# Substitutions at the interface of a nanobody designed against Jac1

The target was the mitochondrial J-type co-chaperone Jac1 of *Schizosaccharomyces pombe*: FHSSSCQSEAKNFYKQFEGDISDPPPKGPFDIDLGALKSSYLRKMKTLHPDVAQGKDAALAQRDSAELSKAYNTLKAPLTRAEYILQLQGINPVSEDISNSDPEFLMEIMDVHENISASRDSPEKLLQLSQENQGRKVQEINEIRKAMESSNWDSALLYVNRLRYWNTIDKILHDL

The starting nanobody (VHH) was: EVQLVESGGGLVQPGGSLTLSCAASGSIFSINALAWYRQAPGKKRELVAGITSGGSTVYADSVKGRFTISRDNAKNSVYLQMNSLRAEDTAVYYCAAYPWLSRGYDYWGQGTLVTVSS

Structure prediction before any mutation:
Amino acid sequence: FHSSSCQSEAKNFYKQFEGDISDPPPKGPFDIDLGALKSSYLRKMKTLHPDVAQGKDAALAQRDSAELSKAYNTLKAPLTRAEYILQLQGINPVSEDISNSDPEFLMEIMDVHENISASRDSPEKLLQLSQENQGRKVQEINEIRKAMESSNWDSALLYVNRLRYWNTIDKILHDL
Amino acid sequence: EVQLVESGGGLVQPGGSLTLSCAASGSIFSINALAWYRQAPGKKRELVAGITSGGSTVYADSVKGRFTISRDNAKNSVYLQMNSLRAEDTAVYYCAAYPWLSRGYDYWGQGTLVTVSS
Repeated sequence: FHSSSCQSEAKNFYKQFEGDISDPPPKGPFDIDLGALKSSYLRKMKTLHPDVAQGKDAALAQRDSAELSKAYNTLKAPLTRAEYILQLQGINPVSEDISNSDPEFLMEIMDVHENISASRDSPEKLLQLSQENQGRKVQEINEIRKAMESSNWDSALLYVNRLRYWNTIDKILHDL
Repeated sequence: EVQLVESGGGLVQPGGSLTLSCAASGSIFSINALAWYRQAPGKKRELVAGITSGGSTVYADSVKGRFTISRDNAKNSVYLQMNSLRAEDTAVYYCAAYPWLSRGYDYWGQGTLVTVSS
């Protein structure tokens, strides 16, 4: 189930920033110093830019810069960071087993979608819905942090799936 | 102020039926979601059924196929039709309303007792 073990060390996104950010849970915190991550990313990208390399070195630099960008973009956002940490634990972060054993969550999701649809022509109401959704995302992120730092992977998966729904809502509200 | 008043509770035999009503006053029916919860002695309050402003419904697994939630916006009312009642359905049933999604407060009625006993 660690099917990528032959590439795990070379493709461990945290290892790409070793020395600049902490280890992932359970060894380190869920939160990342985003300033440190960005500074590390920009410094390493400067040496890998494919425009300054030639021949075979240019192809390797382009591959390495793409891998670094993927690592940075994955770790900088709480949802993709959490999904990646679950993958490091051998857990499929996109599980169909989150199907609706939680009717209150399902009702909340449906009601939010209906409210967005009903509010399409009201910038004030859409702003309020977006602010409420940010609150939901913060709550889920707090639960993810707690679960991962205590090695409670079943709870972490649950809250990652909840955060994914709210991120989809956030995107819908932004695209209006 | 928003108020919810439940009615229709009572004593019923196993296999029987009962309809609960919840009348809302104030601006509560402009609130998006309405729900029925129940609480048996010594147990946590649990969701029984919910209905959104657009009419989408959810049900607890224990009541699916037996209970039906509906709303009548003209009468500011929400209903719970309970069929095939069982002893484990015995509880105080509460009507609840959610003003704006996740605003941090809910409105609750006083409750109506349903007793299923032979």

The site was helical, with a hydrophobic patch (Jac1 Pro103, Leu106, Met107 and Met110) set among acidic residues (Jac1 Glu104, Glu108, Asp111 and Glu114). Initially, the nanobody's framework residues Tyr37 and Leu47 met Jac1 Glu104, CDR2 covered the patch, and CDR3 reached Jac1 Arg136.

Numbering is sequential along each chain, and residues not marked as Jac1 belong to the nanobody. All structures and outcomes were computed by structure prediction, and none was measured in an assay.

## 1. Thr52His/Arg103Asn

Predicted affinity fell sharply with Thr52His/Arg103Asn. Thr52 in CDR2 had rested against Jac1 Asp111 and hydrogen-bonded to Jac1 Glu114, whereas Arg103 in CDR3 had only grazed the target. Histidine may have been too bulky to replace the small hydroxyl-bearing residue, but the variant could not be placed reliably, and neither substitution was isolated.

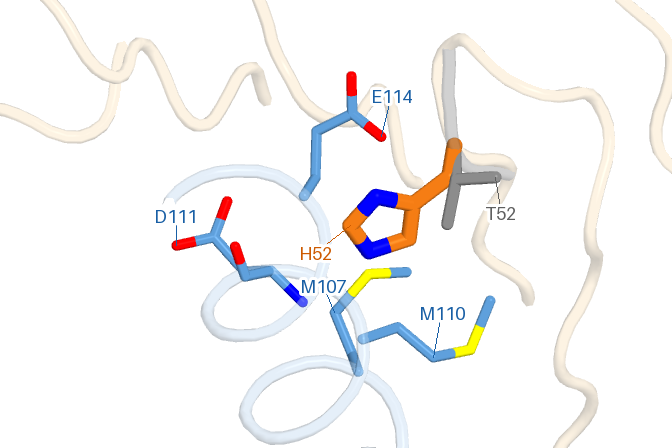
Thr52His near Jac1 Met107, Met110, Asp111 and Glu114, with the old side chain in gray overlaid on the new pose, the new one in orange and target residues in blue. Dashes in these pictures mark polar contacts in a single prediction; the discussion ignores those that don't recur across predictions.

## 2. Ser53Lys/Ala60Met

Ser53Lys/Ala60Met weakened predicted binding. Ser53 had lain at the fringe of Jac1 Asp111 and Glu114, while framework residue Ala60 had no consistent partner. Lysine might seem suited to those acids, but its length may have disturbed CDR2. No dependable pose emerged to test that inference.

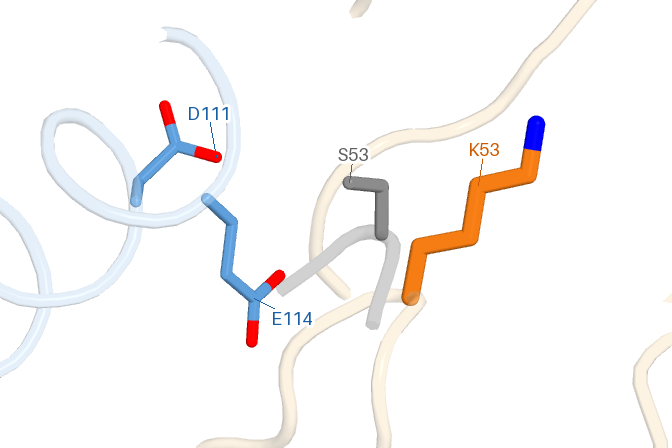
Ser53Lys beside Jac1 Asp111 and Glu114.

## 3. Leu34Met

Leu34Met probably lowered predicted affinity. Both side chains at this CDR1 position only brushed Jac1 Met107. Elsewhere, Ala35 gained contact with that methionine and Arg103 formed a salt bridge to Jac1 Glu108, but Val58 lost Jac1 Pro103 and Met107, and Leu47 lost Jac1 Glu104. Any cost therefore appeared indirect, and the starting sequence remained the working design.

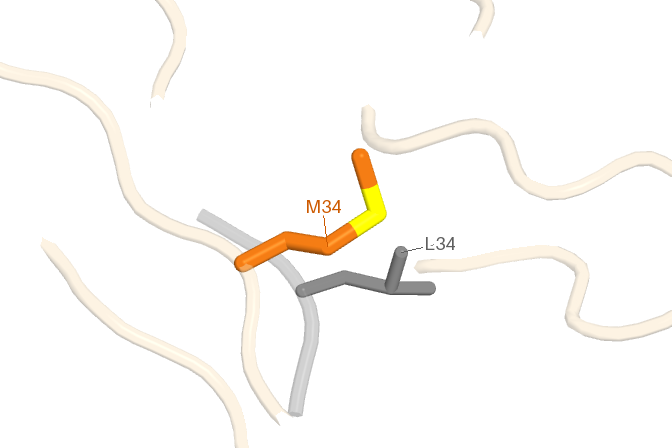
Leu34Met, with no target residue near enough to draw.

## 4. Ala60Met/Pro99Thr

With Ala60Met/Pro99Thr, predicted affinity rose, and both substitutions entered the working design. Neither position 60 in the framework nor position 99 in CDR3 engaged the target steadily before or after, so the contacts did not explain the gain.

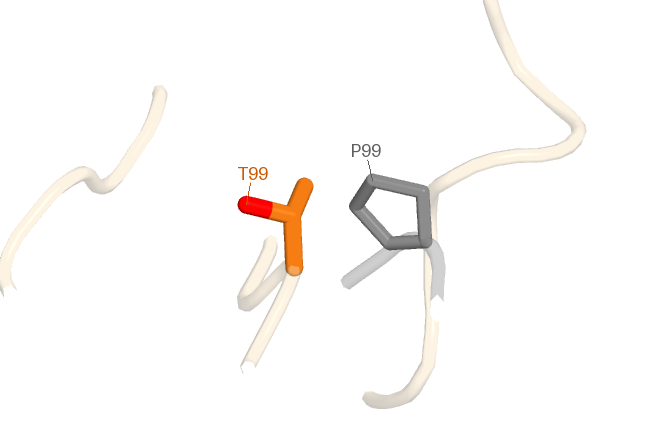
Pro99Thr, with no target residue within drawing range.

## 5. Ala97Thr/Thr99Pro/Ser102Lys

The CDR3 substitutions Ala97Thr/Thr99Pro/Ser102Lys left predicted binding about the same and were not retained. Ser102 had no steady partner in the working design, whereas Lys102 formed a salt bridge with Jac1 Glu104. It also approached Jac1 Arg162, so repulsion may have offset attraction. Pro99 skimmed the target, and Thr97 stayed clear.

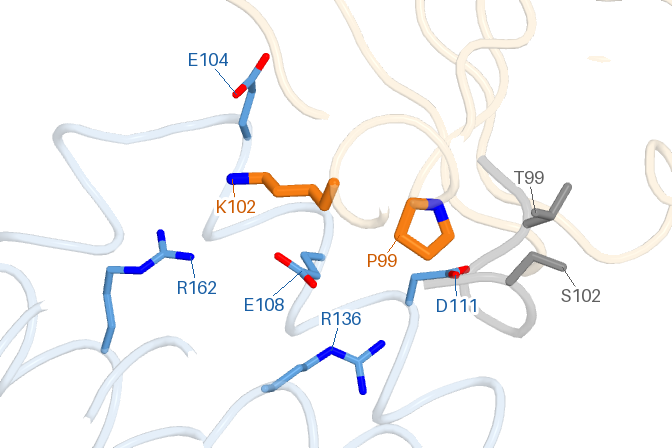
Ser102Lys and Thr99Pro among Jac1 Glu104, Glu108, Asp111, Arg136 and Arg162.

## 6. Thr99Gly

Predicted binding was weaker after Thr99Gly. Neither residue held a target contact, but neighbouring Tyr98 moved from Jac1 Met107 to Jac1 Glu108. Thr52 and Ser56 lost Jac1 Met110, although Val58 gained it. Glycine's flexible backbone may have loosened CDR3 and so altered packing elsewhere.

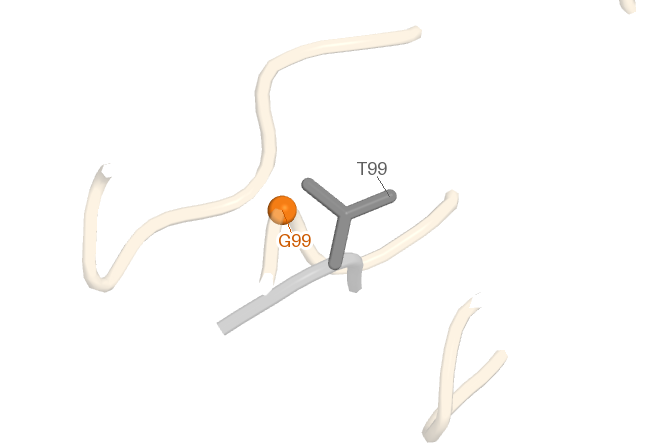
Thr99Gly, with no target residue close enough to show.

## 7. Ile31Arg/Thr99Pro

Ile31Arg/Thr99Pro made little difference to predicted affinity, and the working design stood. Ile31 in CDR1 had lacked a steady partner, and Arg31 found only the like charge of Jac1 Lys125. Position 99 remained out of contact. A new hydrogen bond from Ser53 to Jac1 Asn115 may have helped to balance any repulsion.

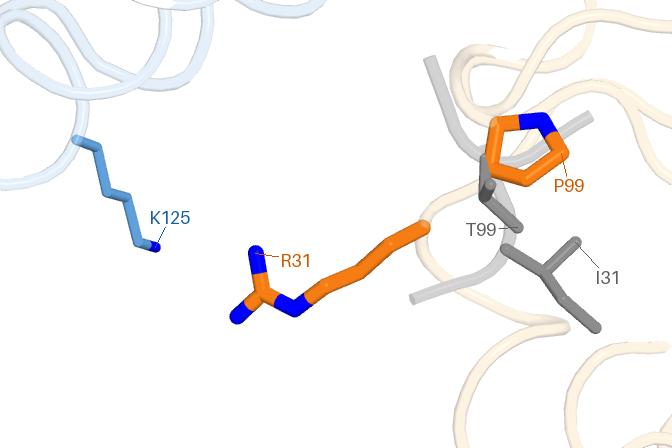
Ile31Arg and Thr99Pro, shown with Jac1 Lys125.

## 8. Ile31Ser/Val58Ile/Tyr98Arg/Thr99Pro/Leu101Tyr

Ile31Ser/Val58Ile/Tyr98Arg/Thr99Pro/Leu101Tyr strengthened predicted binding, and the whole set was carried forward. Where Tyr98 had leaned on Jac1 Met107, Arg98 lay along Jac1 Glu108 and formed a salt bridge with Jac1 Asp111, a plausible match for this acidic surface. Leu101 had touched Jac1 Glu132, whereas Tyr101 met Jac1 Gln128 through packing and a backbone hydrogen bond. Trp100 gained contact with Jac1 Lys125 and Gln128.

In CDR2, Ile58 kept Jac1 Met107 and exchanged Jac1 Leu106 for Jac1 Pro103 and Met110. Positions 31 and 99 stayed off the interface. This step alone could not assign the gain to any one substitution.

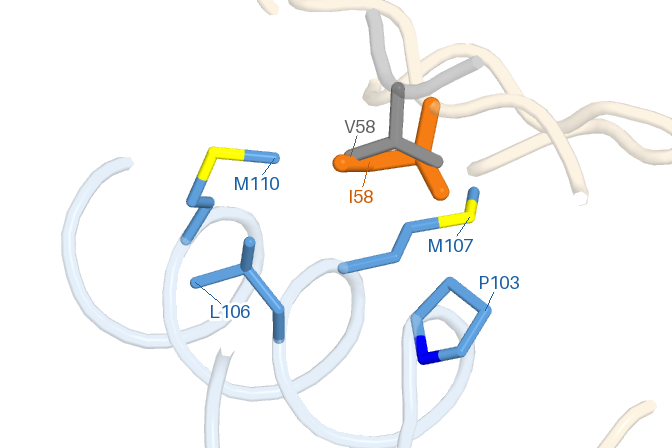
Val58Ile against Jac1 Pro103, Leu106, Met107 and Met110.

## 9. Leu34Met/Arg103His/Tyr105Ile

A large fall in predicted affinity followed Leu34Met/Arg103His/Tyr105Ile. Arg103 had formed a salt bridge with Jac1 Glu132 and a hydrogen bond to the backbone of Jac1 Gly135. The shorter, mostly neutral histidine made neither, although it lay against Jac1 Gly135, Arg136 and Gln139. Positions 34 and 105 also lost their marginal contacts. The missing polar interactions were a likely contributor, though Leu34Met had already seemed unfavorable alone.

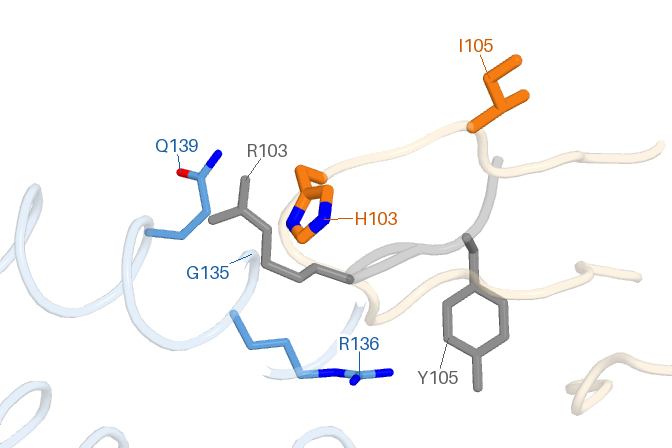
Arg103His and Tyr105Ile, shown with Jac1 Gly135, Arg136 and Gln139.

## 10. Thr52Lys/Arg98Tyr/Trp100Leu

Predicted binding was far weaker with Thr52Lys/Arg98Tyr/Trp100Leu. This step removed the hydroxyl bonded to Jac1 Glu114, the charge paired with Jac1 Asp111, and the broad ring that had rested on Jac1 Asn115, Lys125, Gln128 and Leu129. The resulting pose was too uncertain to interpret, and the individual costs could not be separated.

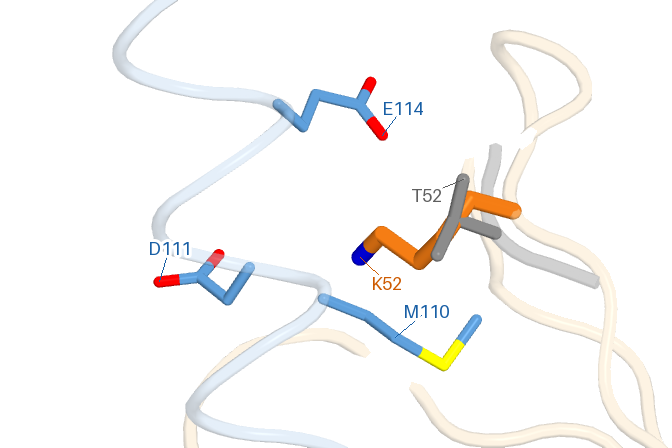
Thr52Lys near Jac1 Met110, Asp111 and Glu114.

## 11. Ser31Ile/Arg98Tyr/Tyr101Leu

Ser31Ile/Arg98Tyr/Tyr101Leu, a partial reversal of step 8, lowered predicted affinity. The pose shifted: Tyr98 returned to Jac1 Met107, forfeiting the salt bridge, and Leu101 left Jac1 Gln128 for Jac1 Glu132. Because Ile31 scarcely reached the target, the CDR3 substitutions seemed the likelier cause.

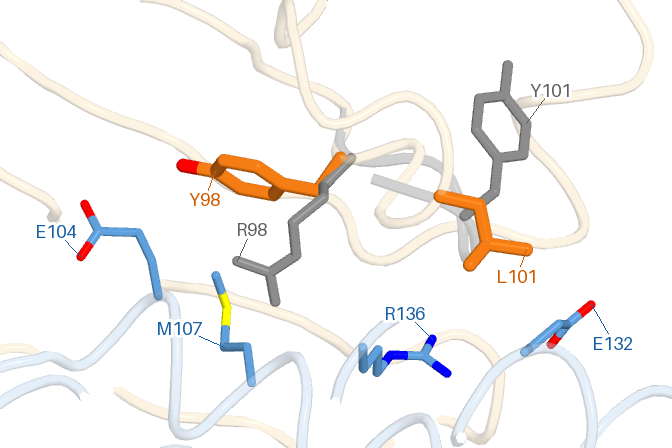
Tyr101Leu and Arg98Tyr with Jac1 Glu104, Met107, Glu132 and Arg136.

## 12. Ser27Phe/Ile28Thr/Ile58Val

Predicted affinity rose slightly with Ser27Phe/Ile28Thr/Ile58Val, which became the working design. Val58 regained Jac1 Leu106 while releasing Jac1 Pro103 and Met110, and Leu47 picked up that proline. Neither CDR1 position contacted the target consistently, so the source of this small gain remained unclear.

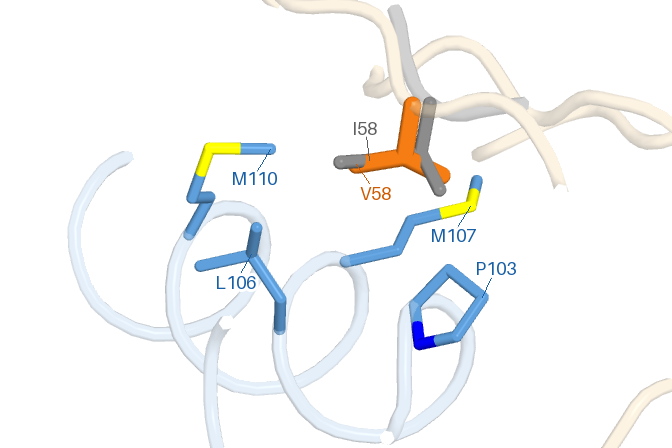
Ile58Val beside Jac1 Pro103, Leu106, Met107 and Met110.

## 13. Arg103Tyr

Arg103Tyr alone made predicted binding weaker. Arginine had rested on Jac1 Arg136, and tyrosine extended this contact to Jac1 Gly135 and Gln139, while Thr52 lost its packing against Jac1 Glu114. The earlier salt bridge was absent from this working design, but arginine's charge or flexibility may still have suited the surroundings better than a ring.

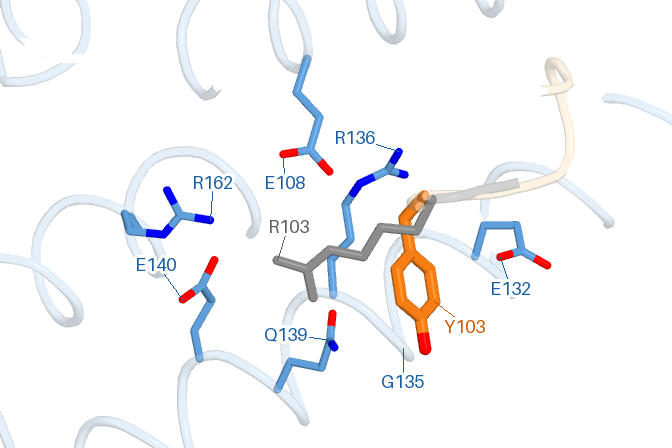
Arg103Tyr amid Jac1 residues including Glu132, Gly135, Arg136 and Gln139.

## 14. Val58Ile/Gly104Lys

After Val58Ile/Gly104Lys, predicted affinity was essentially unchanged, and neither substitution was kept. Ile58 again traded Jac1 Leu106 for Jac1 Pro103 and Met110, while Lys104, like glycine, found no stable partner. Together with step 12, this suggested that the patch accepted either branched aliphatic residue.

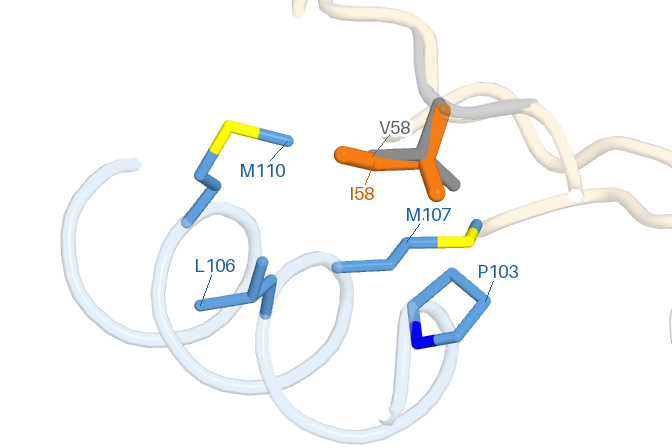
Val58Ile with Jac1 Pro103, Leu106, Met107 and Met110.

## 15. Val58Tyr

Val58Tyr greatly weakened predicted binding. Valine had sat against Jac1 Leu106 and Met107, but tyrosine reached only Jac1 Pro103, which Leu47 no longer touched. The ring was presumably too large to settle where valine and isoleucine fitted.

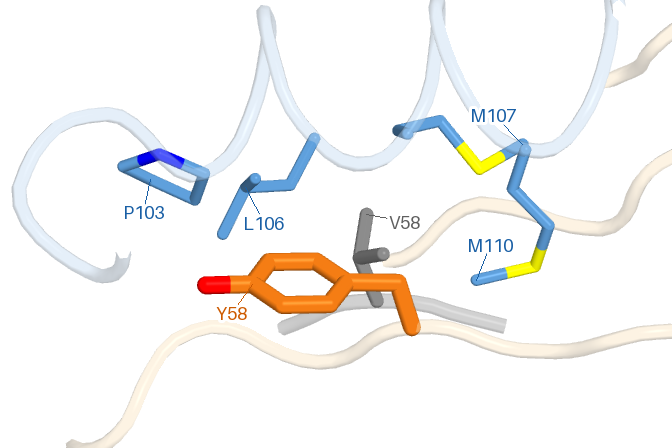
Val58Tyr near Jac1 Pro103, Leu106, Met107 and Met110.

## The final design and what the predictions favored

The best design came from step 12: EVQLVESGGGLVQPGGSLTLSCAASGFTFSSNALAWYRQAPGKKRELVAGITSGGSTVYMDSVKGRFTISRDNAKNSVYLQMNSLRAEDTAVYYCAARPWYSRGYDYWGQGTLVTVSS

It carried Ser27Phe/Ile28Thr/Ile31Ser/Ala60Met/Tyr98Arg/Leu101Tyr. Its predicted binding was far stronger than that of the start, and its interface was modelled with moderate confidence.

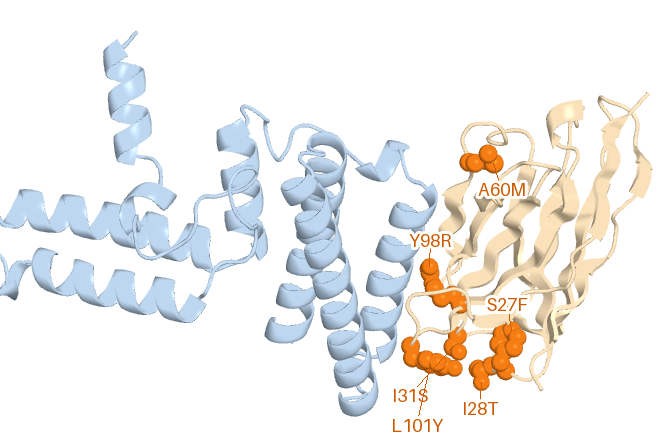
The final complex, with Jac1 in pale blue, the nanobody in pale orange and side chains differing from the start as orange spheres.

On the hydrophobic patch, the predictions favored valine or isoleucine at nanobody position 58. Beside it, they favored small CDR2 residues, with Thr52, Ser56 and the Gly54 backbone hydrogen-bonding to Jac1 Glu114, and Ser53 to Jac1 Asn115. Tyr37 and Leu47 covered the region of Jac1 Pro103 and Glu104 but were never varied.

In CDR3, the preferred combination was a positive Arg98 facing Jac1 Glu108 and Asp111, aromatic Trp100 and Tyr101 around Jac1 Gln128, and Arg103, although only the last was tested alone. The predictions argued against tyrosine at 58 or 103, glycine at 99 and, less certainly, methionine at 34 or bulky residues at 52 and 53. Despite the site's acidity, variants adding positive charge at 31, 102 or 104 brought no predicted gain. Added charge appeared most useful where it could reach an acid without also meeting a basic residue.